The starting design is a 63-residue minibinder that lays two helices against a zeta toxin family protein from Pseudomonadota.

Target sequence: MSRKIIIIAGPNGAGKTTFARVFLPEEAQCPRFINADLIAAGLSPFAPEAEAFKAGRLMLSEIASCTEKGESFGFETTLSGLGYLRQIQAWRERGYHVALFFLSLPTPELAIVRVAARVRQGGHNIAEDVIRRRFAAGIRHFPQHYRYAVDAWALYDNSGPSPVLLEWGEN

Starting design: QISRKERKSRATFEIFFGVQMKQAKFLLKQLKSSKKSKKSRKKLLRQYLQILKFIIEFLRKFR

Backbone model:
Amino acid sequence: MSRKIIIIAGPNGAGKTTFARVFLPEEAQCPRFINADLIAAGLSPFAPEAEAFKAGRLMLSEIASCTEKGESFGFETTLSGLGYLRQIQAWRERGYHVALFFLSLPTPELAIVRVAARVRQGGHNIAEDVIRRRFAAGIRHFPQHYRYAVDAWALYDNSGPSPVLLEWGEN
Amino acid sequence: QISRKERKSRATFEIFFGVQMKQAKFLLKQLKSSKKSKKSRKKLLRQYLQILKFIIEFLRKFR
Repeated sequence: MSRKIIIIAGPNGAGKTTFARVFLPEEAQCPRFINADLIAAGLSPFAPEAEAFKAGRLMLSEIASCTEKGESFGFETTLSGLGYLRQIQAWRERGYHVALFFLSLPTPELAIVRVAARVRQGGHNIAEDVIRRRFAAGIRHFPQHYRYAVDAWALYDNSGPSPVLLEWGEN
Repeated sequence: QISRKERKSRATFEIFFGVQMKQAKFLLKQLKSSKKSKKSRKKLLRQYLQILKFIIEFLRKFR
């Protein structure tokens, strides 16, 4: 039984948390599934955007704890940065199988609408310009870098009521 | 003895096949359990058939 890391990626509002909860099988469900947005909300329920970088640091600390113990884990990310590339290489060298699910949306406007709907339900707000920047970065970073860095990847269109698999591969 | 490439492929199979099966069950439940418009039912059926196509292709690759 191989140790595994599950990365659920995509723009804000893409449905990453729901995908992890509803569509991952028991073989892929990790004892720890780390979400920086939920950490930020826990740190400051009324103004979680102020705690975003603290939440990111705590998320990285949790990941380090899992790898030190040799445990499987999963996390959510927009892939707006390239910082996970070195981490993925290190995890694969330690014997982890790294699988990446990228949940795409057709436009940043849909992401903005979905985040706004989440905020109306009491969720964390994210500024439109941040959503647009992360959307653009992740959509470039996944096909240019991350799809080649992981052991396996799958690309979904998550604009509808159920994710639609567009493409998948292995490295 | 199983090669590193074969171990990686088996791990990929376990995860991705499991996701496809969960999606198929989800869509089938949606088709069975509700009064849906004709348009909605058609869209769900197309998605379900697409998943079955991927499951078949996936099983052929990992045989």

Binder helix 1 crosses the target's sheet and a neighboring helix, setting I15, F16 and V19 around target F101. Helix 2 rests F54 on target L165 and gathers F58, K61 and F62 around target W168. All structures and outcomes here come from computation, not from experiment.

The first design, K22->T + Q23->Y, ranks far lower than the start. Both original side chains lie against target F23, and Q23 also hydrogen-bonds to the backbone of target P163. The variant cannot be placed reliably, so neither replacement can be singled out.

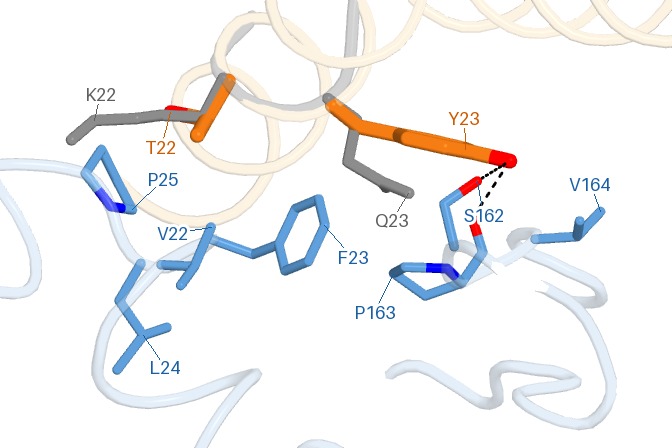
K22->T + Q23->Y near target F23 and P163, with old side chains gray, new ones orange and target residues blue. The close-ups each come from a single predicted structure, whose polar contacts are dashed; the description keeps to bonds found in a majority of the models.

A11->I + Q20->E is predicted to boost binding. In helix 1, alanine reaches only target H97, whereas the larger isoleucine also meets target S2 and K4. Glutamate keeps glutamine's hydrogen bond to target Y156 and adds packing against target L165. Fuller coverage of the sheet probably helps, though the credit cannot be divided. Both replacements are carried forward in the best design so far.

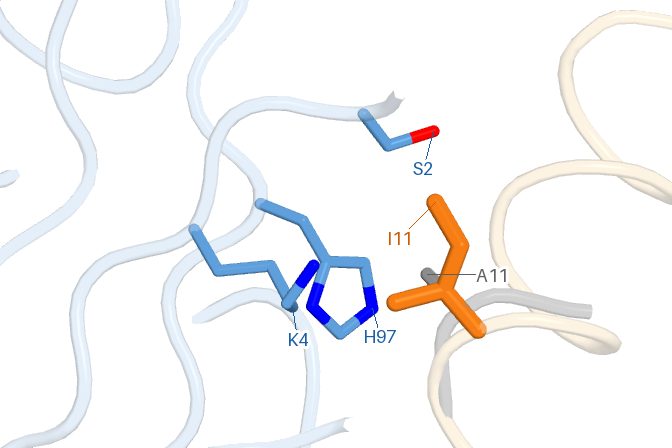
A11->I beside target S2, K4 and H97.

E20->P + E57->D is predicted to be strongly deleterious. The original glutamates hydrogen-bond to target Y156 and W168, respectively, and no dependable complex emerges without them. Proline, lacking a backbone NH, may distort helix 1, while aspartate may be too short to reach its partner.

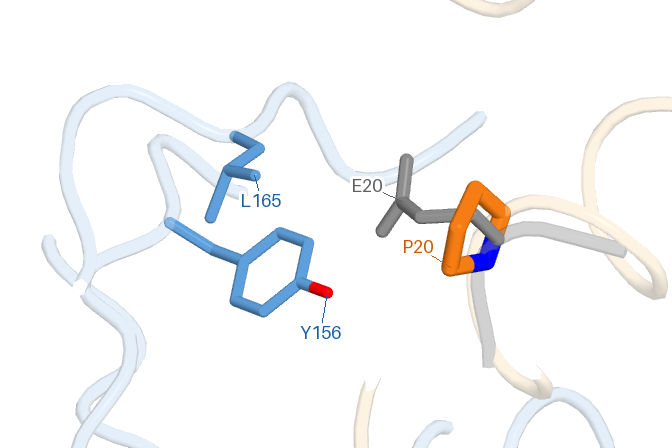
E20->P beside target Y156 and L165.

With F58->Y + K61->L, the binder is predicted to bind worse. Tyrosine stays on target W168 but gives up phenylalanine's contact with target L165. Leucine fails to hold target W168 as lysine did, and binder E57 also stops packing there, suggesting that helix 2 sits less snugly.

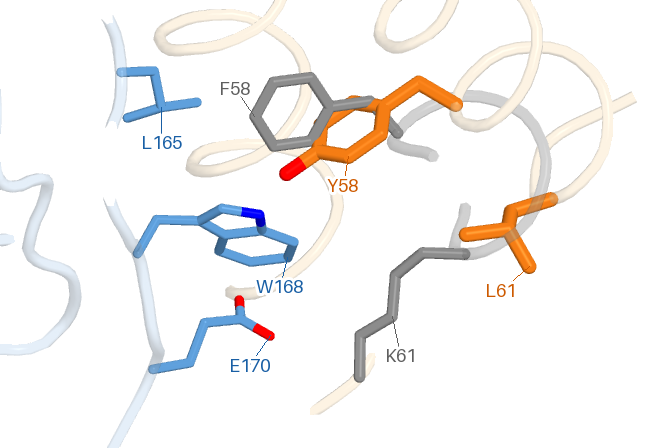
F58->Y + K61->L near target L165, W168 and E170.

K8->H + I15->H + K61->E + F62->Y scores far below the best design so far. It alters a salt bridge from K8 to target D151, nonpolar packing from I15 to target A28 and F101, and the contacts of K61 and F62 with target W168. Added polarity at hydrophobic surfaces is a plausible cause, but there is no trustworthy pose to check.

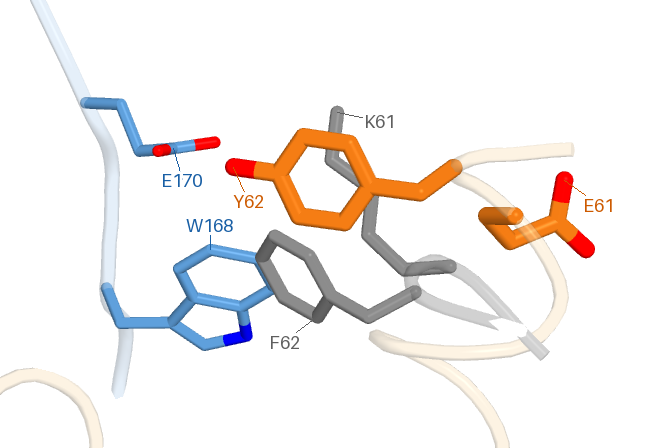
K61->E + F62->Y near target W168 and E170, with the variant overlaid on the earlier pose.

S9->I + F58->Y is predicted to diminish binding sharply. Isoleucine cannot reproduce serine's hydrogen bond to target E170 and only grazes that residue. Tyrosine again loses target L165, and binder K8 loses its backbone hydrogen bond to target H97. Both helices appear to be disturbed.

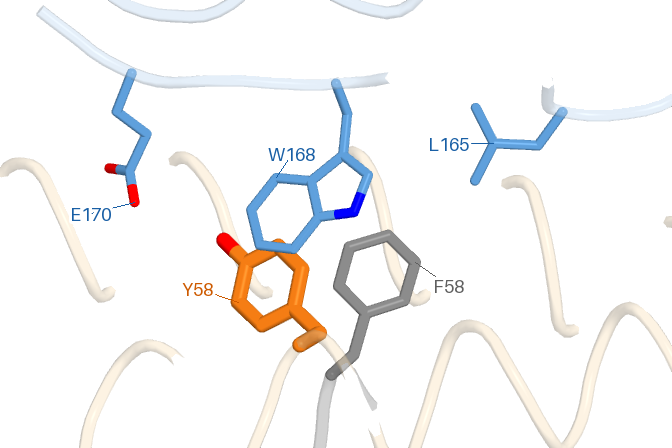
F58->Y among target L165, W168 and E170.

R4->L + E20->I is predicted to be neutral and is not kept. Binder position 4 has no lasting contact in either form. Isoleucine preserves the packing on target L165 but cannot hydrogen-bond to target Y156. Binder Q23 takes up that bond, which may compensate.

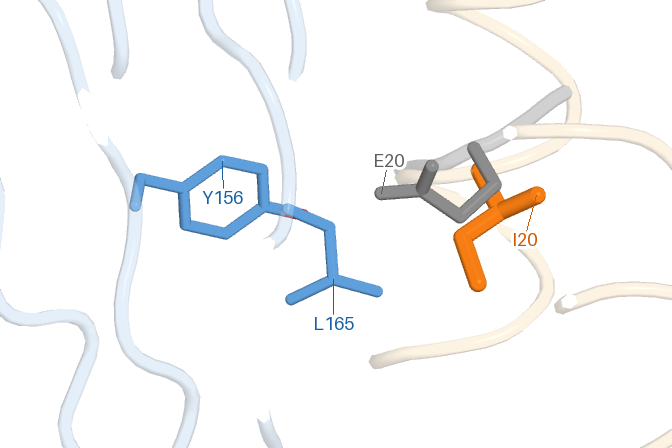
E20->I beside target Y156 and L165.

K8->R + E14->M ranks about level with the best design so far, which stands. Arginine retains lysine's salt bridge to target D151, along with its proximity to the like-charged target R92. Methionine lies against target E27 as glutamate did. Binder I11 and I15 slip off target K4, with little apparent net cost.

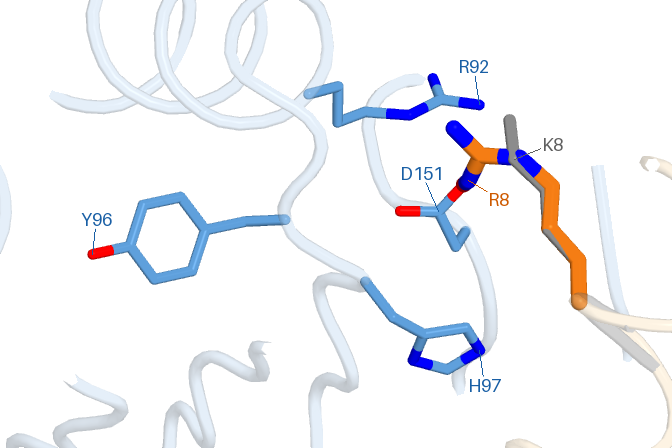
K8->R near target R92, H97 and D151.

The design I11->L + E20->T ranks lower. Leucine, the same size as isoleucine but differently branched, keeps target H97 and misses target S2 and K4. The short threonine engages neither target Y156 nor L165. Lost reach at either position could explain the decline.

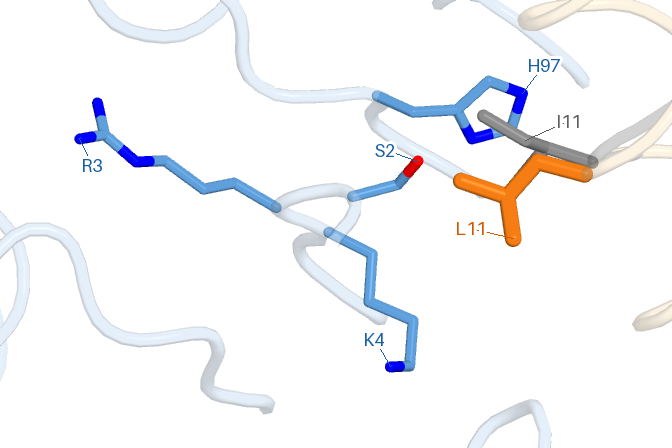
I11->L beside target S2, K4 and H97.

I11->F + E20->R is predicted to bind far worse. Phenylalanine touches the same residues as isoleucine, and arginine keeps target L165 while ceding the bond with target Y156 to binder Q23. A similar rearrangement was tolerated with isoleucine at position 20, so the contacts do not explain so large a drop. Ring bulk or the reversed charge may contribute.

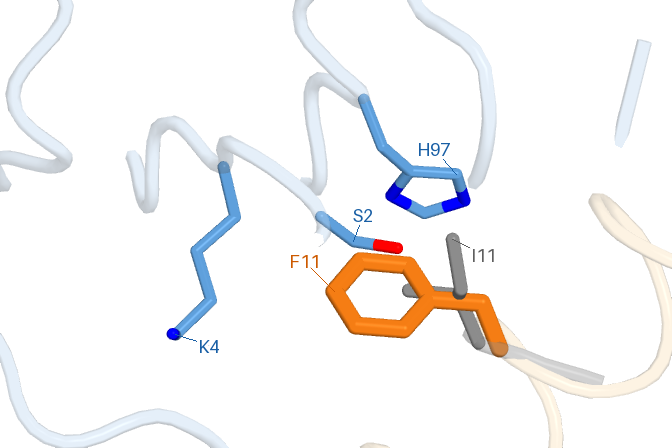
I11->F beside target S2, K4 and H97.

A large loss of binding is predicted for I15->L + F16->I + F54->Y + F62->D. Beforehand, I15 and F16 share target F101, F16 extends across target A152, W153 and A154, and F54 and F62 meet target W168. The variant finds no convincing placement. Reshaping this hydrophobic center while exchanging a ring for a charge may be too disruptive.

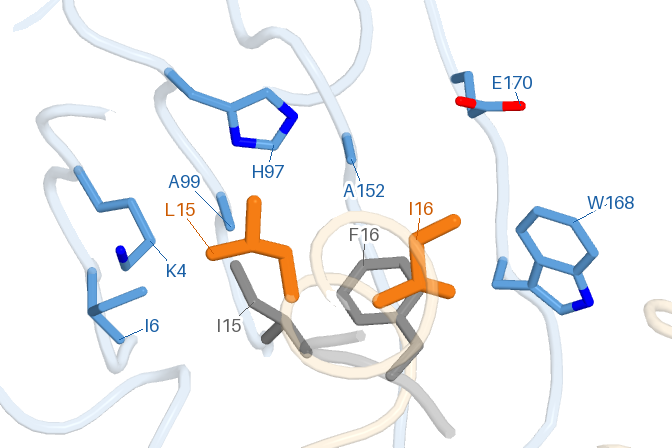
I15->L + F16->I near target I6, A99 and A152, with the variant overlaid on the earlier pose.

Q47->N + I51->S scores above the best design so far and takes its place. In helix 2, glutamine touches target P161 and V164 and hydrogen-bonds to target S162, whereas asparagine in this model keeps only target V164. Neither residue at binder position 51 engages the target steadily. The contacts leave this gain unexplained.

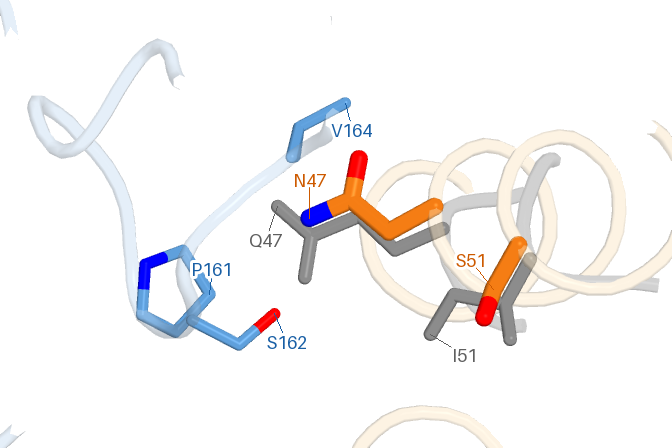
Q47->N + I51->S near target P161, S162 and V164.

Q23->L + S40->E + K43->Q + K61->Y is predicted to be beneficial, and all four are carried forward. Leucine gives up a hydrogen bond to the target backbone but offers a nonpolar surface to target F23 and P163. Binder Q43 newly reaches target P161, while E40 makes no stable contact. Tyrosine keeps the packing on target W168 and adds a hydrogen bond to target E170. Several of these changes could account for the gain.

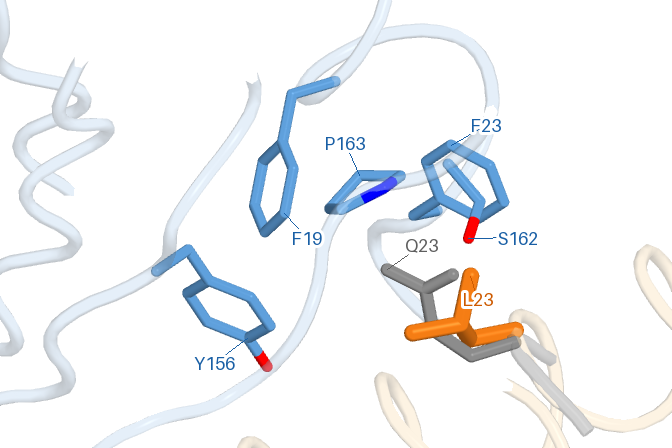
Q23->L near target F19, F23 and P163.

Against this new best design so far, F26->V + F58->L ranks lower. Valine still touches target F23, and leucine keeps target W168 but loses target L165. Hydrogen bonds from binder T12 to target E170 and from binder Q50 to the backbone of target L165 also disappear. The smaller side chains may fill the interface less well than the rings.

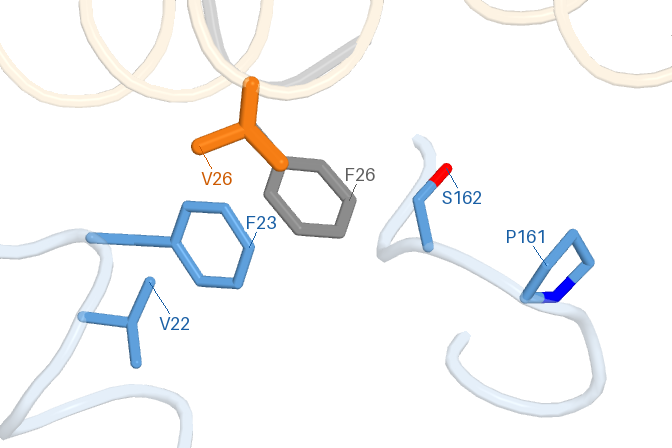
F26->V near target V22, F23 and S162.

Q50->L + F54->S leaves predicted binding about unchanged and is not adopted. Leucine stays on target V164 without glutamine's hydrogen bond to the backbone of target L165. Serine only brushes target L165, where phenylalanine covered both it and target W168. Why these losses cost so little is unclear from the contacts.

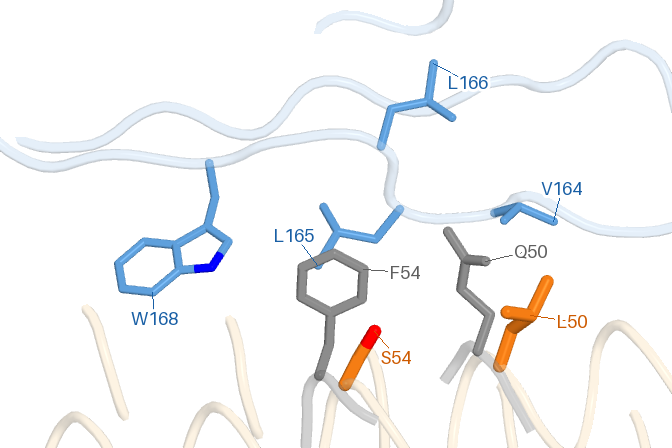
Q50->L + F54->S along target V164, L165 and W168.

K8->S + F16->M scores about the same as the best design so far, which is retained. Serine keeps the backbone hydrogen bond to target H97 and sheds both the salt bridge to target D151 and the repulsion from target R92, changes that may offset each other. Flexible, nonpolar methionine covers phenylalanine's patch except for target W168.

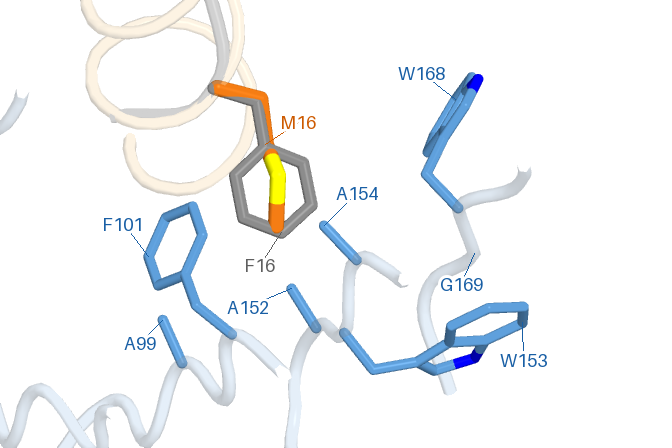
F16->M among target F101, A152, W153, A154 and W168.

The best design overall carries A11->I + Q20->E + Q23->L + S40->E + K43->Q + Q47->N + I51->S + K61->Y. It ranks far higher than the start, and its interface is predicted with confidence.

Final design: QISRKERKSRITFEIFFGVEMKLAKFLLKQLKSSKKSKKERKQLLRNYLQSLKFIIEFLRYFR

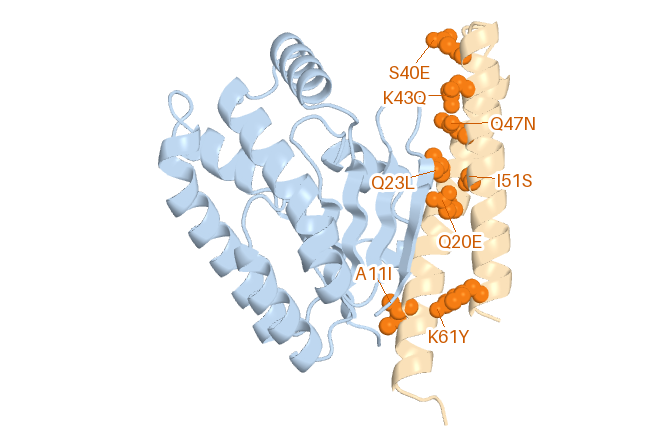
The final complex, with the target pale blue, the binder pale orange and side chains that differ from the start as orange spheres.

For this target, the predictions favor a nonpolar face on binder helix 1: isoleucine at 11 for target S2, K4 and H97, hydrophobic residues at 15, 16 and 19 around target F101, and L23 and F26 against target F23. On helix 2 they favor phenylalanine at 58, spanning target L165 and W168, with aromatic neighbors at 61 and 62. Polar groups border this core, with binder S9, T12 and Y61 bonding to target E170. Binder position 20 suits glutamate or isoleucine, while the K8 salt bridge and the F54 ring appear dispensable in the combinations tried.

The predictions disfavor proline within helix 1, tyrosine or leucine at 58, and polar replacements at 15 and 62. Designs with leucine or phenylalanine at 11, paired with threonine or arginine at 20, also rank lower. Because every replacement was made alongside others, each of these preferences remains an inference.